Substitutions in a nanobody against a HicB-like antitoxin

The target, a protein containing a HicB-like antitoxin domain, was represented by this sequence: MKNKEFYVVIERDEDGIYIGEVPQLKACYSQGETIDELMQNIREVIEMCLEELQEDSTTEFIGVHKMVI

The starting binder was a nanobody with this sequence: QVQLQESGGGLVQAGGSLRVSCAASGRTRRFLNMAWFRQAPGKEREFLAAMNFRGDTEYGDSVRGRFTISRDYAKNSVDLQLDGLRPEDTAVYYCAATEFSVSVNIEKYMEYWGQGTQVTVSS

The two are predicted to dock like this:
Amino acid sequence: MKNKEFYVVIERDEDGIYIGEVPQLKACYSQGETIDELMQNIREVIEMCLEELQEDSTTEFIGVHKMVI
Amino acid sequence: QVQLQESGGGLVQAGGSLRVSCAASGRTRRFLNMAWFRQAPGKEREFLAAMNFRGDTEYGDSVRGRFTISRDYAKNSVDLQLDGLRPEDTAVYYCAATEFSVSVNIEKYMEYWGQGTQVTVSS
């Protein structure tokens, strides 16, 4: 990764559990009962993912935009 | 504590089928990934299949097309259907699970492991 900033896309399941995904990293997920717990857990998973990655991508992640339909 | 328990192993003749099952007990959150591995005596543990909480699957090359993973999310369980069994499939089959996901080196990041179930395929 070219920078140390990551996005966490958050959804909440029917049991009220927050599930987070990092779109900049392949299959990087975690969960928590609160957003604070999720953010703590996903930080650890991001660190694990980065330890396993050794190559930069040829594409650059720019961000996430909201669109209303 | 979370415990995984496999069942459904046994003795089967070559060409036969078995279904191994894995259920969680104890206080568990939803597993975001569950997987099957196996280990034969004197060999390294081998990845067989995984399924995440969205139903995405991954299979090891040696078993693609013969083994099928499925999950029951309500019961927090995972099954592996073993078809076209060969003597070289003889091994202890292990269930594993984690409450997070890292796409690389799946085995390293599994948090919970079952004790294993023996599958023996006679020629």

The site combined target strands carrying I19, Y29, S30 and Q31, a loop at K26 and A27, and a hydrophobic helical patch of V45, M48 and C49. Binder L32 in CDR1 and F53 in CDR2 lay against the strands, while CDR3 reached the strands, loop and patch. Binder R29, R30, R54 and K108 paired with acidic target residues. Numbering is sequential along each chain and follows no antibody scheme.

All structures and binding outcomes were predictions, untested by experiment. Each trial altered the best binder so far, called the parent sequence, and only improvements were carried forward.

Trial 1 changed S to H at position 101 and Y to H at position 109. With these substitutions, binding was predicted to be far poorer. Binder S101 had hydrogen-bonded to the backbone of target A27 and Y29, and binder Y109 had rested on target M48 and E52. The variant could not be placed reliably, and either histidine might have been responsible.

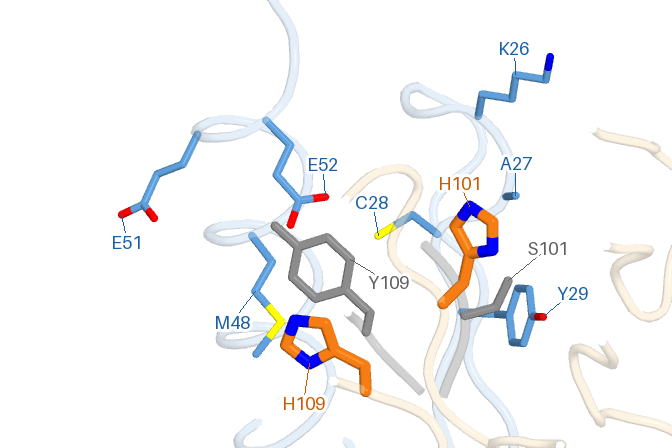
Histidines at positions 101 and 109 near target A27, Y29, M48 and E52, with old side chains gray, new ones orange and target residues blue. Throughout, dashed lines are the polar contacts of just the one model drawn; the discussion ignores those that don't recur across predictions.

In trial 2, the variant with S to W at position 101 bound the target far worse in the model. No dependable binding geometry emerged. Serine had sat close against the target backbone, where there was probably no room for an indole ring.

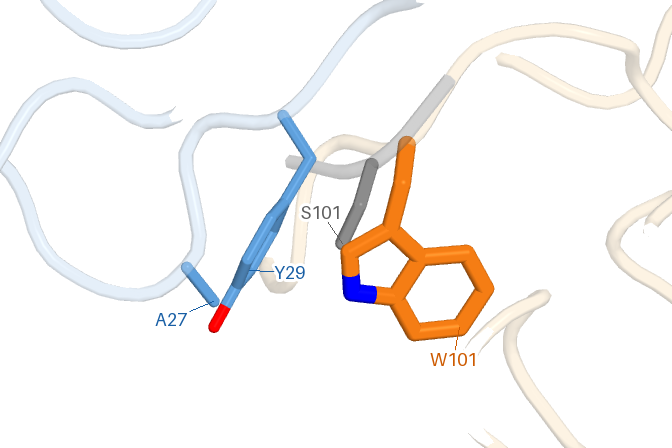
S to W at position 101, beside target A27 and Y29.

Trial 3 combined E to Q at position 99, F to I at position 100 and Y to L at position 109, and showed much poorer predicted binding. Binder F100 and Y109 had both touched target M48. Removing their rings may have weakened the packing on the helix, although the new contacts were uncertain.

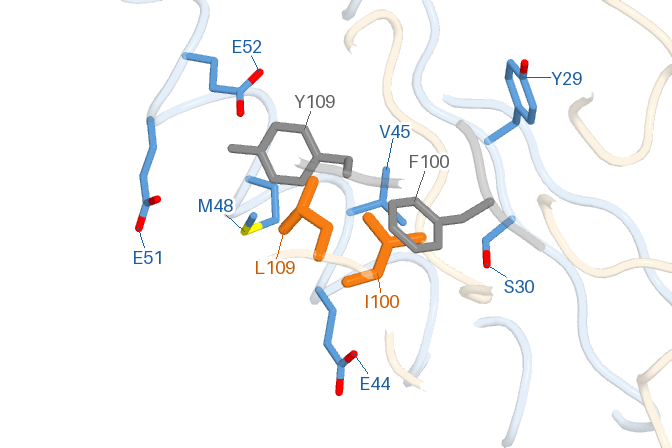
F to I at position 100 and Y to L at position 109, with target V45, M48 and E52.

In trial 4, the binder with D to E at position 56 was predicted to outbind the parent sequence, and replaced it. Aspartate had made no lasting contact, whereas glutamate hydrogen-bonded to target Y29, probably because its extra methylene supplied the reach. Binder R54 also settled against that tyrosine.

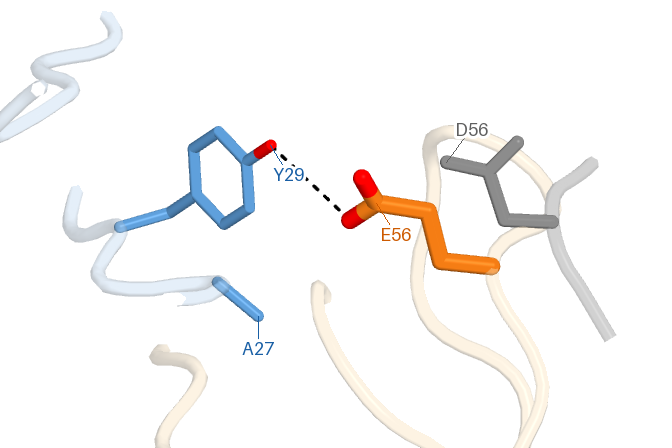
D to E at position 56, with target A27 and Y29.

Trial 5 changed F to W at position 53 and F to A at position 100. Put simply, the modelled binder stuck far less tightly. Tryptophan kept the packing on target I19 and Y29, but alanine lost target V45 and M48. The binder shifted, gaining backbone hydrogen bonds but losing its salt bridge to target E37. The uncovered hydrophobic patch was a plausible cause.

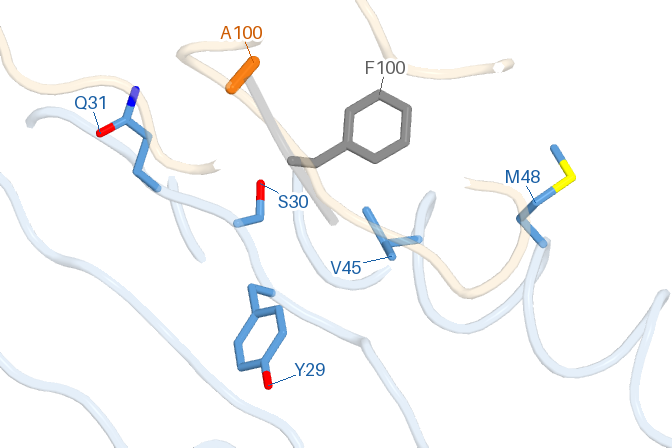
F to A at position 100, with target S30, V45 and M48.

Trial 6 changed N to L at position 33, S to G at position 103 and Y to W at position 109. Binding was expected to be better, and all three entered the parent sequence. Position 33 made no steady contact before or after. Serine had bonded to the backbone of target K26, while glycine used its own backbone to bond with target K26 and A27, perhaps helped by its flexibility. The larger tryptophan kept tyrosine's contacts, including the hydrogen bond to target E52, and also reached target E51. The individual contributions could not be separated.

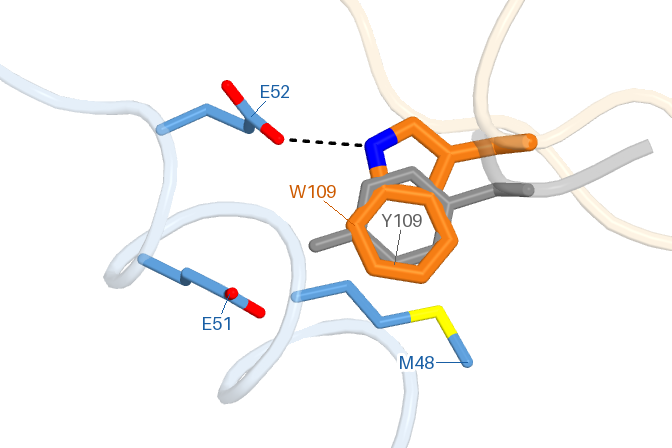
Y to W at position 109, with target M48, E51 and E52.

In trial 7, the variant with R to F at position 29 was predicted to bind far worse. Arginine had lain against target I17 and Q31 and formed a salt bridge with target E37. The variant found no clear placement, suggesting that a rigid, uncharged ring suited this spot poorly.

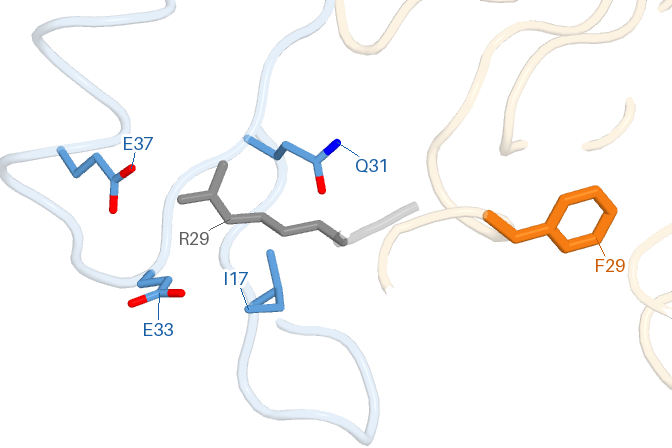
R to F at position 29, laid onto the earlier design's pose, with target I17, Q31 and E37.

Trial 8 combined L to K at position 32, F to M at position 53 and K to D at position 108, and showed far poorer computed binding. The new geometry was unresolved. Binder L32 and F53 had covered target I19 and Y29, where burying a lysine would be costly. Binder K108 had paired with target E51 and E52, which would tend to repel aspartate.

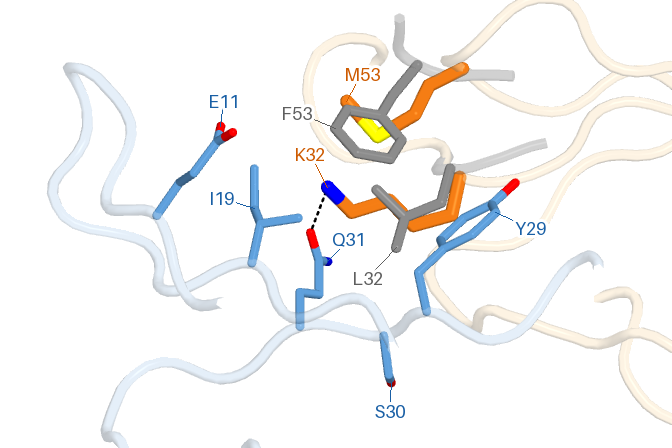
L to K at position 32 and F to M at position 53, with target I19 and Y29.

In trial 9, the binder with R to K at position 29 and E to L at position 99 roughly matched the parent sequence in predicted binding. Lysine preserved the salt bridge to target E37, supporting a role for positive charge. Leucine kept the hydrogen bond to target Q31, which came from the binder's backbone.

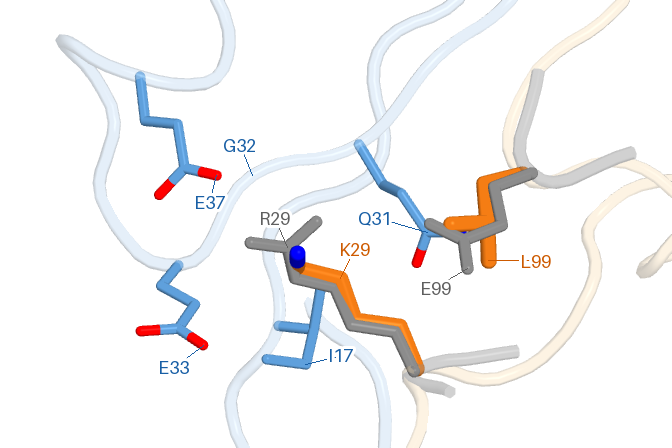
R to K at position 29 and E to L at position 99, with target Q31 and E37.

Trial 10 changed R to M at position 29, R to Q at position 30 and S to V at position 101, making the modelled binder stick far less tightly. No trustworthy complex emerged. The charges that had paired with target E37 and D13 were gone, and branched valine may also have crowded the target backbone.

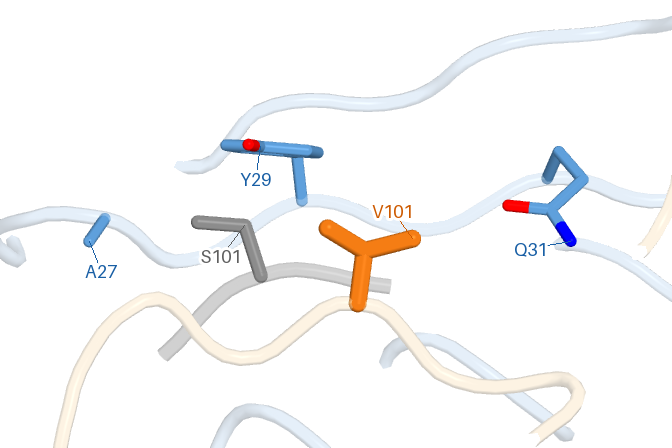
S to V at position 101, with target A27, Y29 and Q31.

Trial 11 changed L to I at position 32, S to P at position 101 and V to I at position 102. Binding was expected to be far poorer. The new contacts were uncertain, but proline lacks an amide hydrogen and restricts the backbone, so it may have broken the pairing with target Y29. The isoleucines could also have disturbed packing.

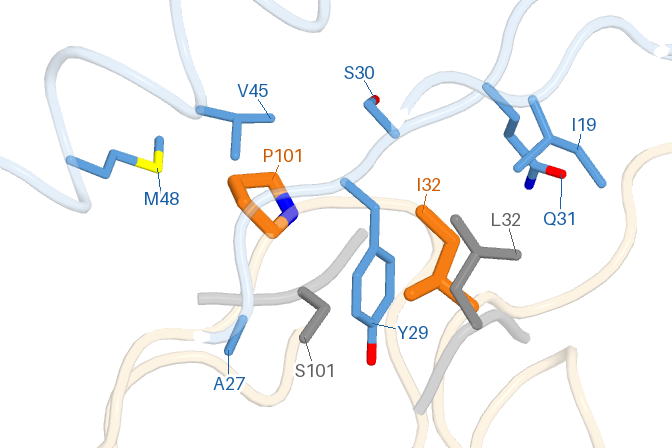
L to I at position 32 and S to P at position 101, with target I19, A27 and Y29.

In trial 12, the variant with L to T at position 32, R to Y at position 54 and G to P at position 103 bound worse in the model. Threonine retained only target Y29 from leucine's contacts. Tyrosine hydrogen-bonded to target E21, replacing salt bridges to target E11 and E21. Proline touched target C49 and L53 but lost glycine's backbone bonds. The gains apparently did not cover the losses.

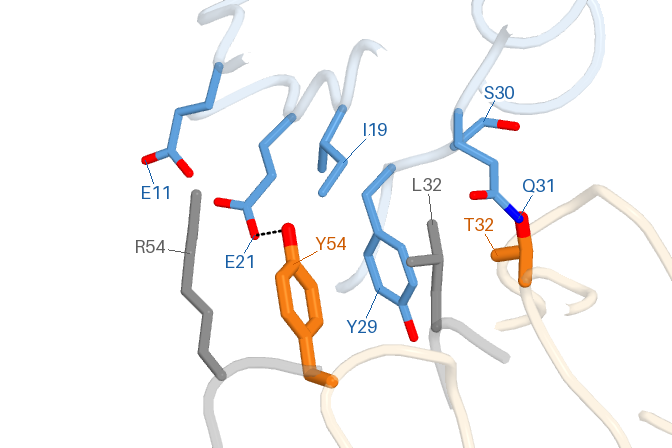
L to T at position 32 and R to Y at position 54, with target E11, I19, E21 and Y29.

Trial 13, S to A at position 101, showed essentially unchanged predicted binding. Alanine lost the side-chain hydrogen bond to target A27 but kept the backbone pairing and packing with target Y29. Set beside trial 2, this suggested that small size mattered more than the hydroxyl.

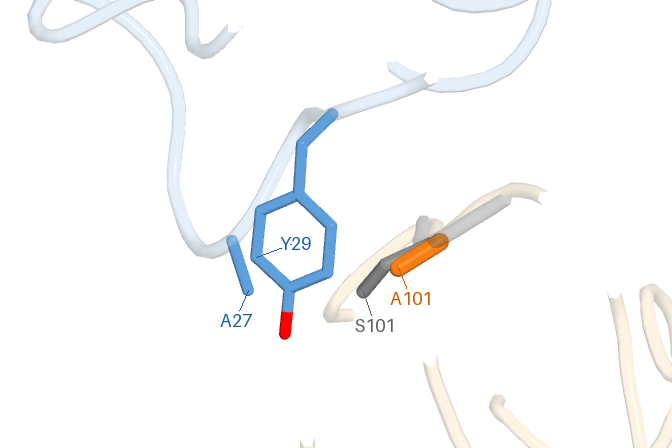
S to A at position 101, with target A27 and Y29.

In trial 14, the binder with R to K at position 30, R to G at position 54 and F to E at position 100 was predicted to fall far short of the parent sequence. Lysine still paired with target D13 and added target D15, but glycine gave up the salt bridges to target E11 and E21. Glutamate lost contact with target M48 and sat near target E44, probably adding repulsion.

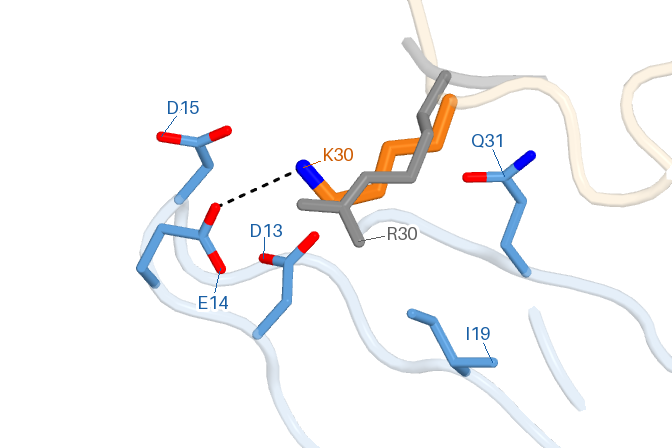
R to K at position 30, with target D13, D15 and Q31.

In trial 15, F to V at position 100 made the modelled binder stick less tightly. Phenylalanine had spanned target S30, V45 and M48, whereas valine reached only V45. This isolated substitution suggested that the patch called for size as well as hydrophobicity.

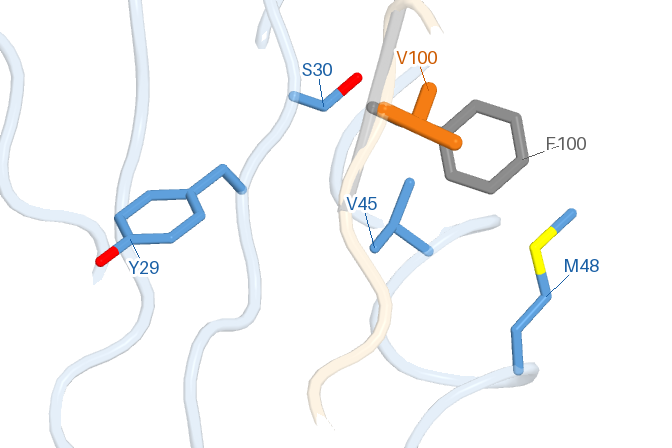
F to V at position 100, with target S30, V45 and M48.

Trial 16 changed N to D at position 52, and binding was expected to be comparable. Asparagine had only grazed target Y29. The similarly sized aspartate packed against it, with no evident benefit.

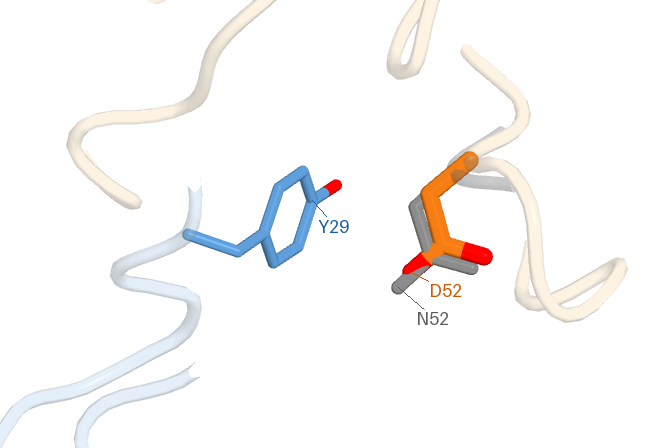
N to D at position 52, beside target Y29.

In trial 17, the variant with S to N at position 101 and G to L at position 103 was predicted to bind far worse. Both small residues had bonded to the target backbone between K26 and Y29. Larger side chains may have prevented that close approach, though the complex was too uncertain to show it.

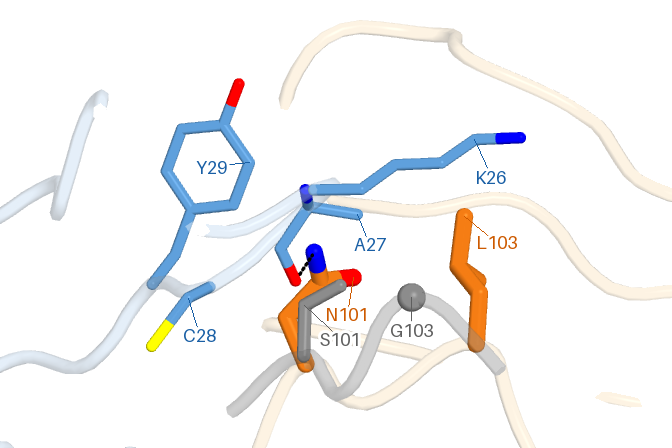
S to N at position 101 and G to L at position 103, with target K26 through Y29.

Trial 18 combined T to S at position 98 and E to T at position 99, showed better predicted binding, and gave a new parent sequence. Position 98 still made no steady contact, and position 99 kept its backbone bond to target Q31, so local contacts did not explain the gain. A new salt bridge between binder E58 and target K26 may have contributed.

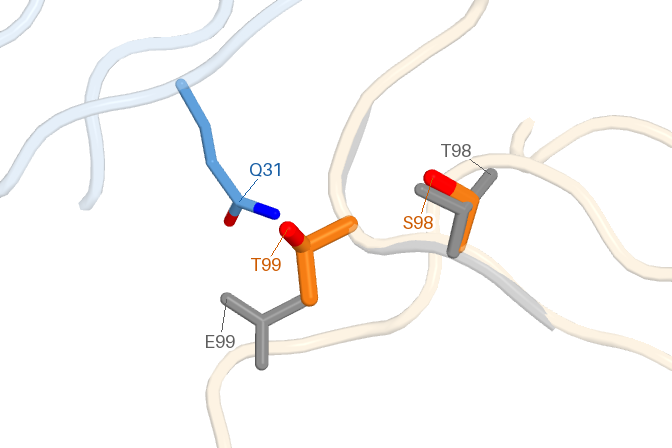
T to S at position 98 and E to T at position 99, with target Q31.

In trial 19, the binder with V to I at position 104 roughly matched the parent sequence in computed binding and was not kept. Isoleucine retained valine's contact with target E52 and also reached target L53, apparently to little effect.

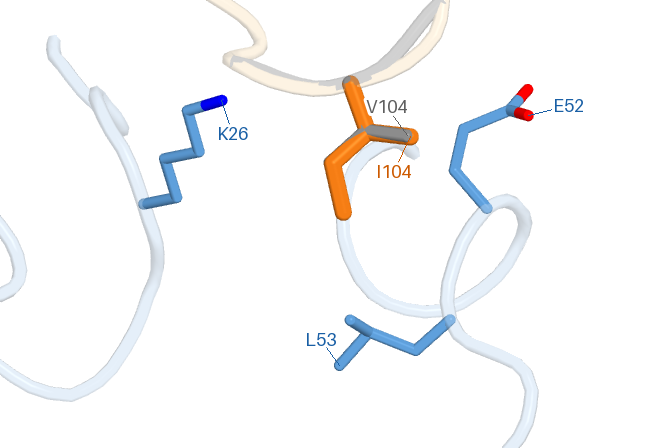
V to I at position 104, with target K26, E52 and L53.

The best design carried L33, E56, S98, T99, G103 and W109 from trials 4, 6 and 18, and was predicted to bind far better than the start. In its confidently modelled interface, the hydrogen bond from binder E56 to target Y29 was no longer seen, while binder N52 formed one with that residue.

Its sequence was: QVQLQESGGGLVQAGGSLRVSCAASGRTRRFLLMAWFRQAPGKEREFLAAMNFRGETEYGDSVRGRFTISRDYAKNSVDLQLDGLRPEDTAVYYCAASTFSVGVNIEKWMEYWGQGTQVTVSS

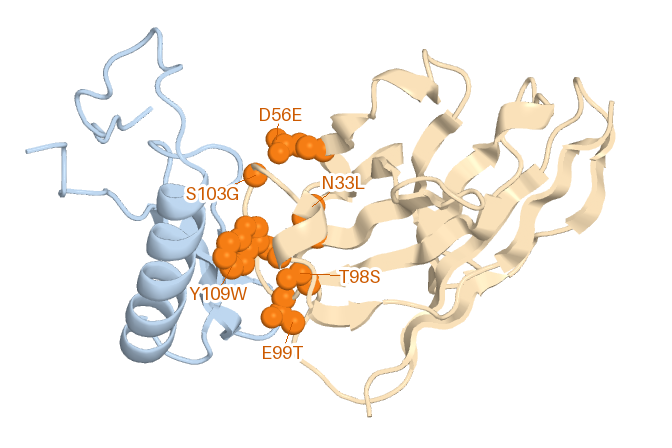
The final complex, with the target pale blue, the binder pale orange and side chains that differ from the start as orange spheres.

Against this target, the predictions favored a CDR3 that lay close along the target backbone, with serine or alanine at binder position 101 and glycine at 103. They favored large aromatics on the helical patch, binder F100 and W109, and hydrophobic binder L32 and F53 over target I19 and Y29. Positive side chains at binder positions 29, 30, 54 and 108 complemented the surrounding acids, while position 99, which bonded through its backbone, tolerated varied side chains. The predictions argued against bulk at 101, a smaller residue at 100 and an aromatic ring at 29. Less directly, through combined substitutions, they also disfavored proline at 101 or 103 and negative charge facing the target's glutamates.